# Nanobody variants against serine/threonine-protein kinase HipA

Target, HipA: MRIAQILYKGERAGVLTQLDNGRFHFIYNEDWLNDDSKPSISLTLPKNQKEFDSETLFPFFYHLLPEGVNKRMICKTYKIDEDDAFGILLKASKIDTIGAVTIERV

Starting nanobody, numbered sequentially rather than by an antibody scheme: EVQLVESGGGLVQAGGSLRLSCAASGFLILVSRMGWYRQAPGKQRVVVASIDQQDGTEYPDSVKGRFTISRDNAKNTVYLQMNSLKPEDTAVYYCAKYKGRDYNNPHWGQGTQVTVSS

The predicted pose of the binder on its target:
């Protein structure tokens, strides 16, 4: 089982887990969920739902991954299988979608 | 099912130290506000430490500087380090998981007795 803290503008908003069976789980921090001033992480991960489950990495996180040459360089440098999306996500030194979300290894 | 199991209580001399543990199951402590409470005989259960999802901590003045709440995310365990213990710290200590906005009705553990002798 692998666990990552998901930060929004430097504040911990939720937790992304790769389960032992390979499935993914995302759950909002309870204070974040209950604070109406805090945004959803993504339109596909809305705060009207506390937790989410998927067979594959959620599209929001998948779109954070480096692509092309950058992906190949990270995978070569850290010896990560190019099919290991979660492993790539953890090693990416700079992940920026809307300029707000960062990943902190647990 | 949320379960909280406290351990580490016992008898200690005044000025001594104890470390309480709260092993959690059925949820990730990372996503919840957690706390430690105590209840002396005939008294209300009162908070002695809390920790939020940002690792922000709060303590009442009666224990500030002596008690430290912390957590080990890998073990899904919350700790209370109690130093410079006094006889007035004698109580049953309870681990608590808060339920969102309902701070008055947390999930409780079974409690662990701490007795500080003079």
């Amino acid at each position: 089982m692998r666990i990552a803290q998901i930060l929004y503008k430097g504040e911990r908003a939720g937790v992304l887990t790769q389960l032992d069976n390979g499935r993914f789980h995302f759950i909002y921090n309870e204070d974040w969920l209950n604070d109406d001033s805090k945004p959803s992480i993504s339109l596909t991960l809305p705060k009207n739902q506390k937790e989410f489950d998927s067979e594959t990495l959620f599209p929001f996180f998948y779109h954070l991954l480096p692509e092309g040459v950058n992906k190949r360089m990270i995978c070569k440098t850290y010896k990560i299988d190019e099919d290991d999306a979660f492993g790539i996500l953890l090693k990416a030194s700079k992940i920026d979608t809307i300029g707000a979300v960062t990943i902190e290894r647990v | 099912e949320v379960q909280l199991v406290e351990s580490g209580g016992g008898l200690v001399q005044a000025g001594g130290s104890l470390r309480l543990s709260c092993a959690a199951s059925g949820f990730l402590i990372l996503v919840s506000r957690m706390g430690w409470y105590r209840q002396a005989p005939g008294k209300q259960r009162v908070v002695v430490a809390s920790i939020d999802q940002q690792d922000g901590t709060e303590y009442p003045d009666s224990v500030k500087g002596r008690f430290t709440i912390s957590r080990d995310n890998a073990k899904n365990t919350v700790y209370l380090q109690m130093n410079s213990l006094k006889p007035e710290d004698t109580a049953v200590y309870y681990c608590a998981k808060y339920k969102g906005r309902d701070y008055n009705n947390p999930h409780w553990g079974q409690g662990t007795q701490v007795t500080v002798s003079s």

All structures and binding effects described here were predicted by computation, and none was measured.

## Aspartate 55 to glycine

In the starting nanobody, which served as the first baseline, Asp55 of CDR2 formed a salt bridge with target Arg12. Computed binding went down sharply with glycine in its place, and the mutant could not be placed reliably on HipA. Loss of the charge pair was a likely cause, perhaps compounded by a more flexible loop.

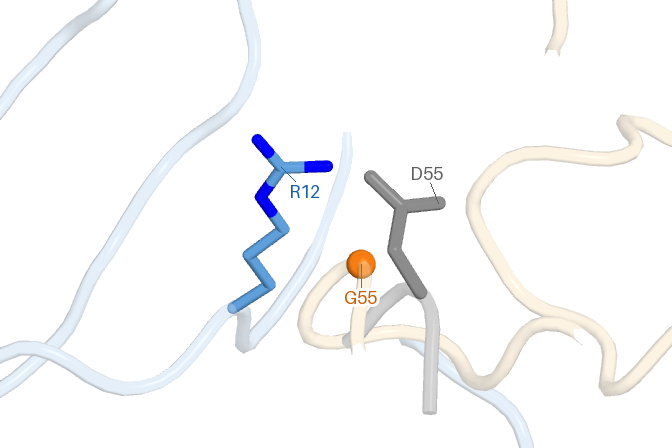
Aspartate 55 to glycine beside target Arg12, with the old side chain in gray, the new residue in orange and the target in blue. In every panel, a dashed line is a polar contact in that particular model; the discussion ignores those that don't recur across predictions.

## Glutamine 54 to methionine

Gln54 of CDR2 lay against target Glu11 and Arg12 and hydrogen-bonded to the Arg12 backbone. Methionine greatly decreased predicted affinity and was not kept. No dependable binding geometry emerged. Methionine is similar in size but has no amide, so the hydrogen bond probably mattered more than filling the space.

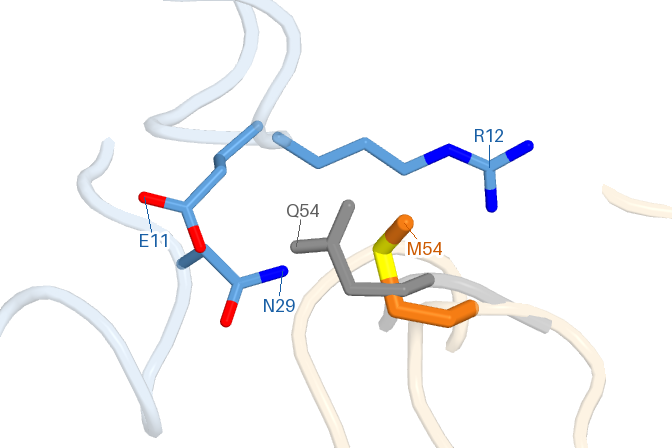
Glutamine 54 to methionine, with target Glu11, Arg12 and Asn29.

## Glutamine 53 to asparagine

This replacement shortened Gln53, a CDR2 residue resting on target Asn29 and Asp31. Computed binding was essentially unchanged, and the baseline stood. Asn53 kept both contacts and added a hydrogen bond to the Asp31 backbone, while binder Gln54 lost touch with target Glu11. The gain and loss may have offset each other.

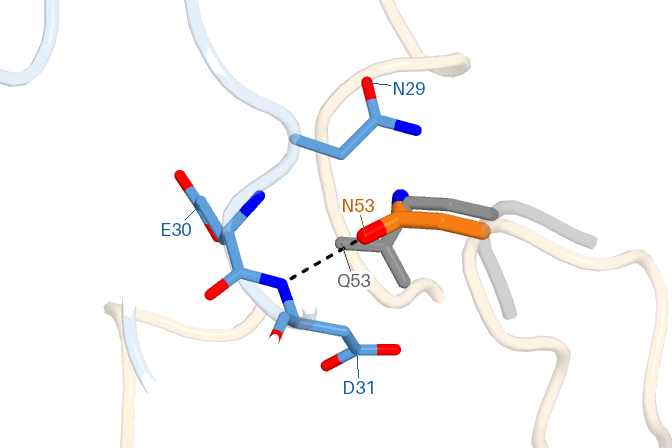
Glutamine 53 to asparagine near target Asn29, Glu30 and Asp31.

## Glutamine 53 to alanine

Alanine trimmed the same side chain, which reached target Asn29 and Asp31, to a methyl group. The replacement was predicted to weaken binding and was dropped. The mutant's position on HipA was uncertain, but the comparison with asparagine suggested that this site needed some reach or a polar group.

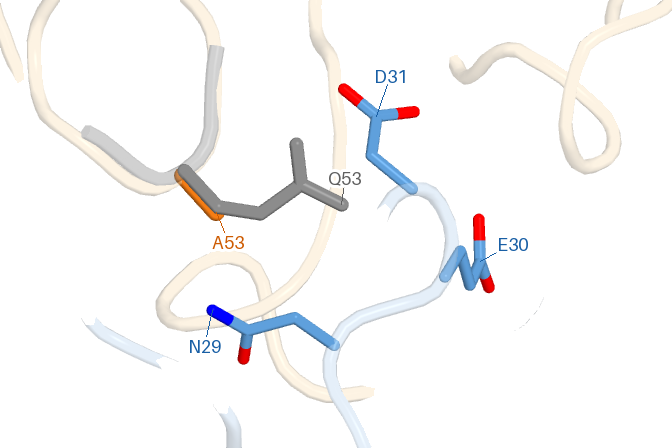
Glutamine 53 to alanine, overlaid on the baseline pose with target Asn29, Glu30 and Asp31.

## Tyrosine 98 to isoleucine

Tyr98 of CDR3 only grazed target Glu30. Predicted affinity increased with isoleucine, and this mutant became the baseline.

Ile98 was just as marginal a contact. Elsewhere, binder Gln53 gained a backbone hydrogen bond to target Arg12, while binder Gln54 lost contact with target Glu11 and binder Arg101 let go of target Asn34. These shifts did not clearly explain the gain, though the smaller, branched side chain may have let the loops settle differently.

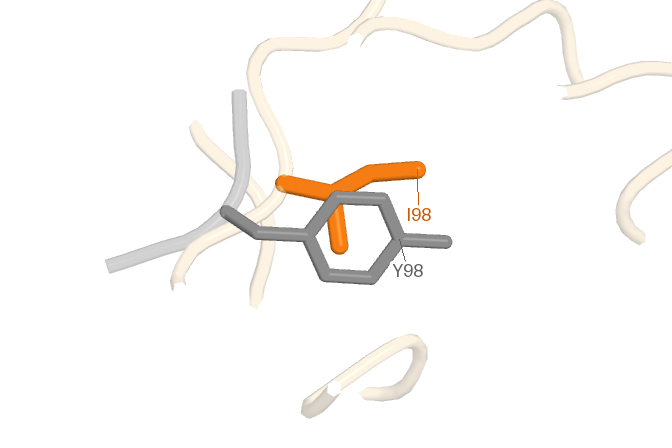
Tyrosine 98 to isoleucine, with no target residue near enough to be drawn.

## Glutamine 53 to lysine

Binder Gln53 now had its backbone hydrogen bond to target Arg12 as well as its packing against Asn29 and Asp31. Lysine was predicted to destabilize the complex severely, so glutamine stayed. No well-defined arrangement was found for the mutant. Despite the acidic target residues nearby, the site apparently suited a neutral amide better than a long, charged chain.

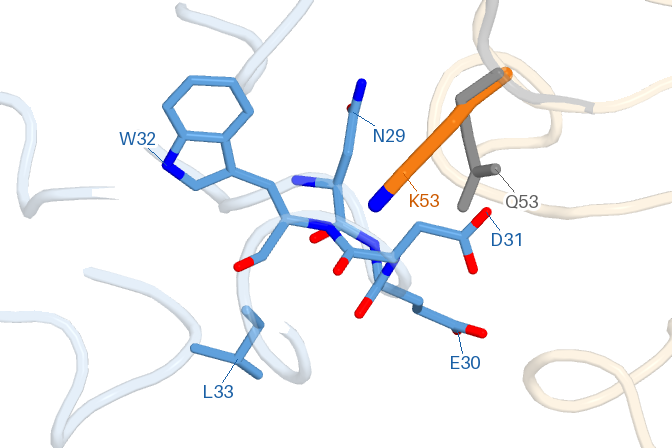
Glutamine 53 to lysine, superimposed on the baseline pose beside target residues Asn29 through Leu33.

## Aspartate 55 to glutamate

Glutamate added a methylene to the CDR2 acid that paired with target Arg12. Computed binding went down, and aspartate was retained. The salt bridge survived, but the backbone hydrogen bond from binder Gln53 to Arg12 did not. Fitting the longer acid probably displaced the loop, suggesting that spacing mattered along with charge.

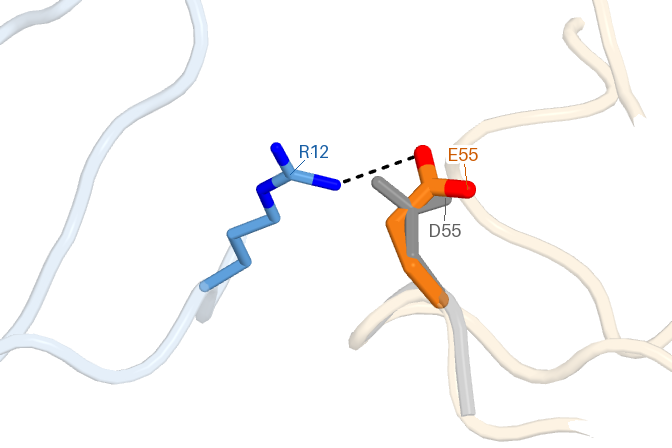
Aspartate 55 to glutamate next to target Arg12.

## Serine 32 to arginine

Ser32 of CDR1 hydrogen-bonded to target Glu30. Arginine was predicted to strengthen binding and joined Ile98 in the baseline.

Arg32 both lay against Glu30 and formed a salt bridge with it. In CDR3, Lys97 gave up its own salt bridge to that glutamate, and Gly100 gained a backbone hydrogen bond to it. The benefit plausibly came from enclosing Glu30 more fully, since the charge pair had merely changed hands.

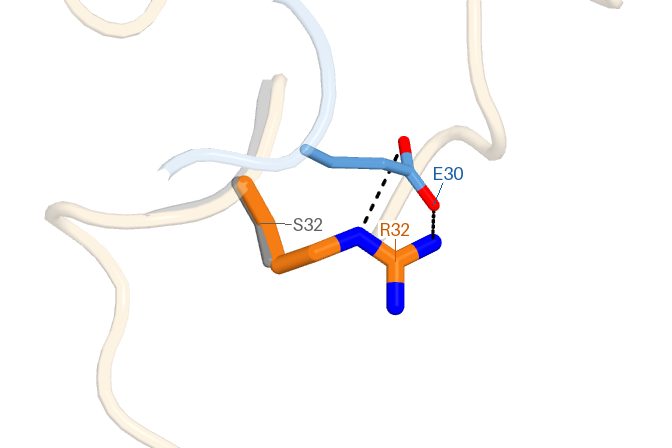
Serine 32 to arginine, with target Glu30.

## Leucine 30 to threonine and arginine 33 to histidine

Both replacements fell in CDR1, where Leu30 nestled against target Val15 and Val106 and Arg33 formed a salt bridge with target Asp31. Predicted affinity decreased steeply, and neither was kept. The mutant had no trustworthy bound structure. Threonine offers the valines less nonpolar surface, and histidine is shorter than arginine and mostly uncharged, so either or both could have been responsible.

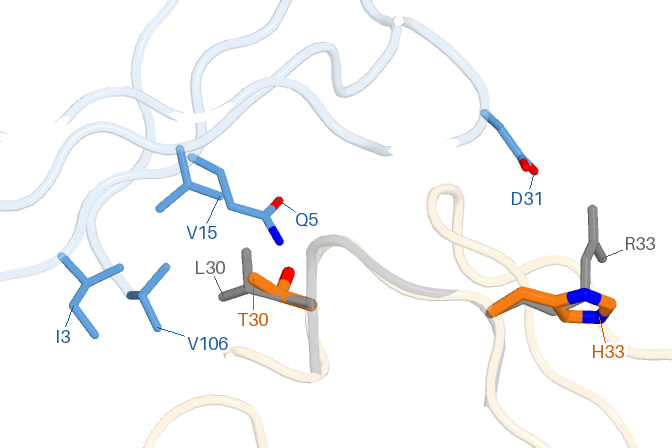
Leucine 30 to threonine and arginine 33 to histidine, overlaid on the baseline pose with target Ile3, Gln5, Val15, Asp31 and Val106.

## Aspartate 52 to threonine

Asp52 of CDR2 sat close to another negative charge, target Asp31. With threonine, computed binding went up, and the replacement was carried forward. Thr52 itself hardly met Asp31, but binder Arg33 now packed against that residue in addition to pairing with its charge. Removing the binder's acid probably relieved repulsion and let the arginine settle closer.

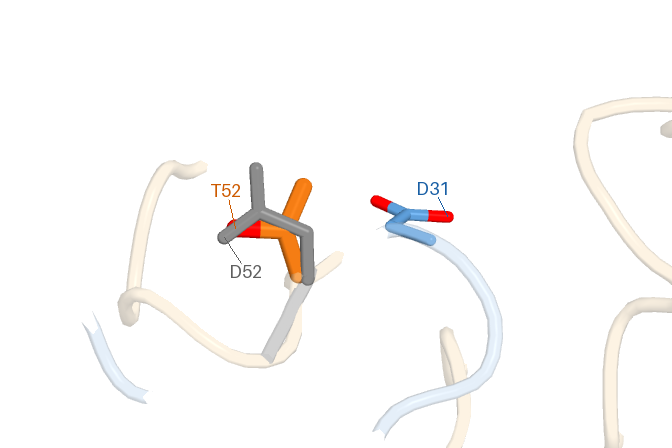
Aspartate 52 to threonine beside target Asp31.

## Valine 31 to isoleucine

Val31 of CDR1 fitted against target Val15 and Ile27, and its backbone hydrogen-bonded to that of target Glu30. The slightly larger isoleucine was predicted to weaken binding greatly and was discarded. Ile31 made all the same contacts, so these did not account for the loss. One possibility was that the site had no room for an extra carbon.

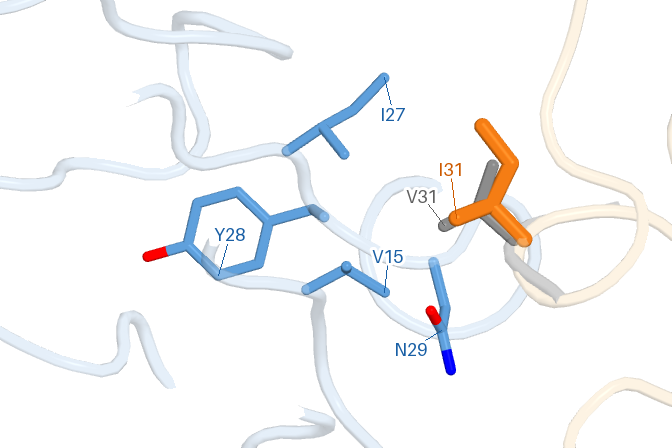
Valine 31 to isoleucine among target Val15, Ile27, Tyr28 and Asn29.

## Arginine 101 to tyrosine

In the baseline, Arg101 of CDR3 just brushed target Asp31. Tyrosine brought a large decrease in predicted affinity and was not adopted. Tyr101 made no consistent contact with HipA. Losing so faint a contact explained little, although a positive charge near the target's Glu30 and Asp31 may have helped from a distance.

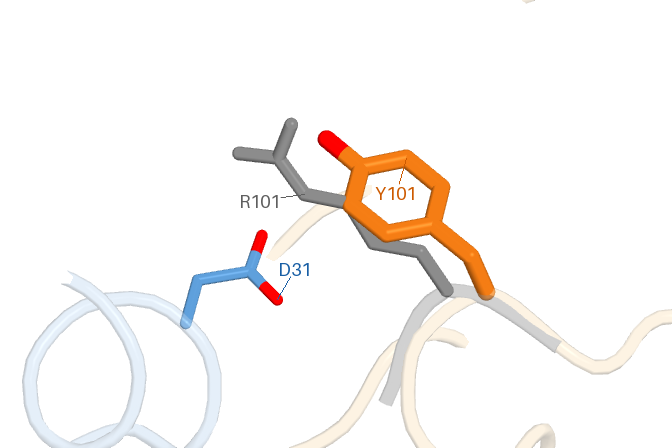
Arginine 101 to tyrosine, with target Asp31.

## Threonine 52 to aspartate and glutamine 53 to threonine

This CDR2 mutant altered Thr52, at the edge of target Asp31, and Gln53, which contacted target Arg12, Asn29 and Asp31. The pair was predicted to destabilize the complex, leaving the baseline as it was.

Asp52 again faced the like charge of Asp31, and binder Arg33 lost its packing there. Thr53 touched Asn29 and hydrogen-bonded to Asp31 but lacked the backbone bond to Arg12. Renewed repulsion fitted the earlier result at position 52, while the effect of Thr53 could not be separated out.

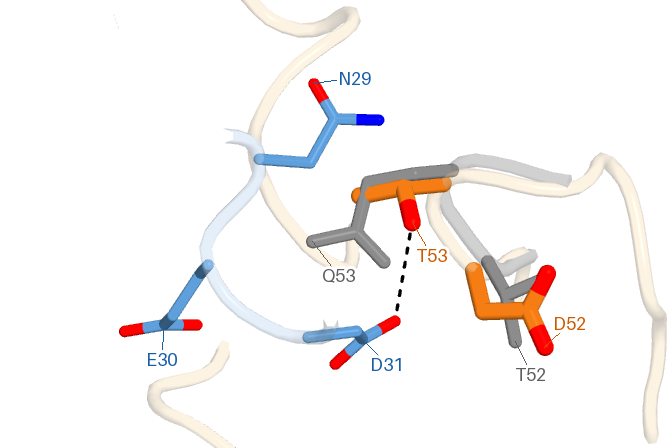
Threonine 52 to aspartate and glutamine 53 to threonine near target Asn29, Glu30 and Asp31.

## Arginine 32 to tyrosine and arginine 101 to lysine

Arg32 of CDR1 held target Glu30 through packing and a salt bridge, while Arg101 of CDR3 skimmed target Asp31. Together the replacements increased predicted affinity, and both entered the baseline.

Tyr32 gave up the salt bridge but still lay against Glu30, and it also reached target Lys50 with packing and a hydrogen bond. Lys101 kept the positive charge and the faint contact with Asp31. The tyrosine's broader footprint was a plausible reason for the gain, but neither replacement was tested alone.

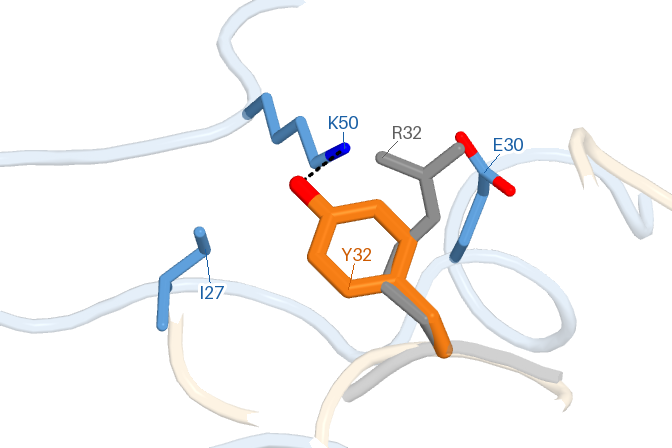
Arginine 32 to tyrosine, with target Ile27, Glu30 and Lys50.

## Arginine 33 to threonine

Arg33 of CDR1 leaned on target Asp31 and formed a salt bridge with it. Computed binding went down with threonine, so arginine remained. Thr33 had no lasting contact with the target. Binder Val31 picked up target Asn29 and binder Gln54 hydrogen-bonded to Asp31, but these additions apparently did not make up for the missing charge pair.

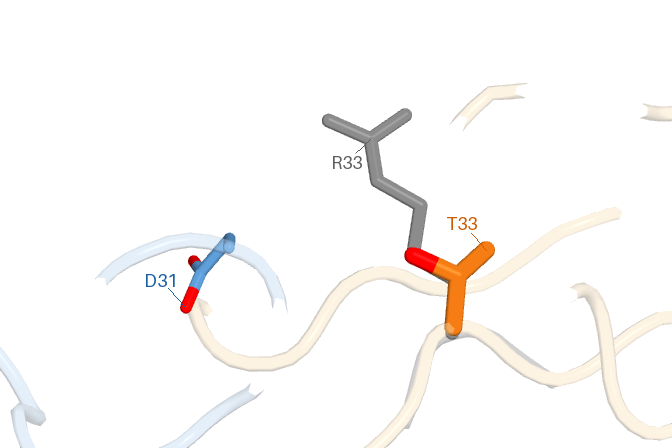
Arginine 33 to threonine beside target Asp31.

## Aspartate 55 to lysine

Lysine reversed the charge of the CDR2 residue salt-bridged to target Arg12. Predicted affinity decreased drastically, and the baseline kept Asp55. Lys55 put a positive charge next to Arg12, binder Gln53 lost its backbone bond to that arginine, and binder Tyr32 no longer packed against target Lys50. Repulsion probably disturbed the fit beyond CDR2 itself.

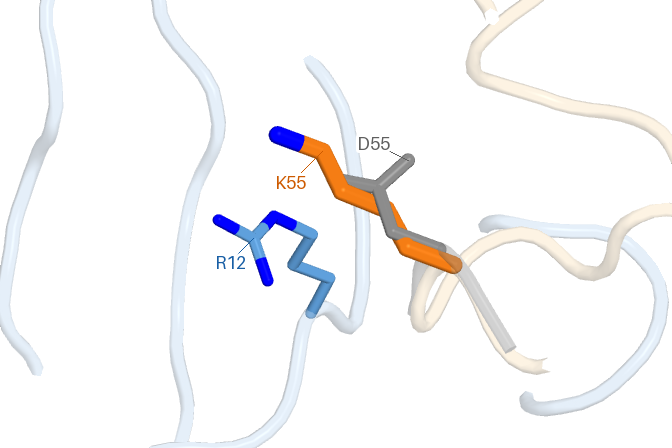
Aspartate 55 to lysine next to target Arg12.

## Arginine 33 to tyrosine

An aromatic ring took the place of the CDR1 arginine that packed and paired with target Asp31. This was predicted to weaken binding substantially and was not carried forward. Tyr33 scarcely reached Asp31, which again gained a hydrogen bond from binder Gln54. Taken with the threonine mutant, this suggested that neither a small nor a bulky neutral residue could stand in for arginine's charge and reach.

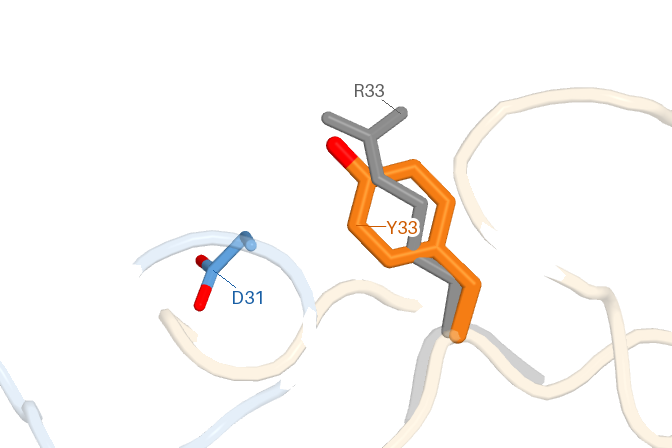
Arginine 33 to tyrosine, with target Asp31.

## The resulting nanobody and what the predictions favored

The best design of the series differed from the start by serine 32 to tyrosine, aspartate 52 to threonine, tyrosine 98 to isoleucine and arginine 101 to lysine. Its predicted affinity was far higher, and its interface was modelled with confidence.

Final nanobody: EVQLVESGGGLVQAGGSLRLSCAASGFLILVYRMGWYRQAPGKQRVVVASITQQDGTEYPDSVKGRFTISRDNAKNTVYLQMNSLKPEDTAVYYCAKIKGKDYNNPHWGQGTQVTVSS

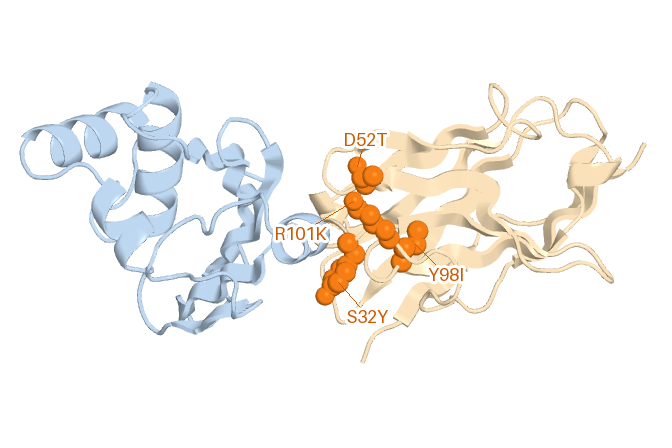
The whole final complex, with HipA in pale blue, the nanobody in pale orange and the side chains that differ from the start as orange spheres.

Against HipA's nonpolar surface, the predictions favored closely fitting aliphatic side chains. Binder Leu30 and Val31 covered target Val15, Ile27 and Val106, with binder Leu28 on target Ile3 and framework Ala74 on target Val106.

Around the target's acidic Glu30 and Asp31, they favored arginine at binder position 33 and a neutral threonine at 52. Position 32 did best with a large side chain able to pack and make polar contacts, either arginine or, alongside Lys101, tyrosine. The backbones of binder Val31 and Gly100 also held Glu30. At the fringe, isoleucine was preferred to tyrosine at 98, and a positive charge seemed useful at 101.

Target Arg12 was best served by a short acid at binder position 55 and by Gln54 bonding to its backbone, while an amide at 53 suited target Asn29 and Asp31.

The predictions disfavored like charges facing target Arg12 or Asp31 and the loss of either residue's salt bridge. They also disfavored added size at binder positions 31 and 55, where even one extra carbon lowered computed binding.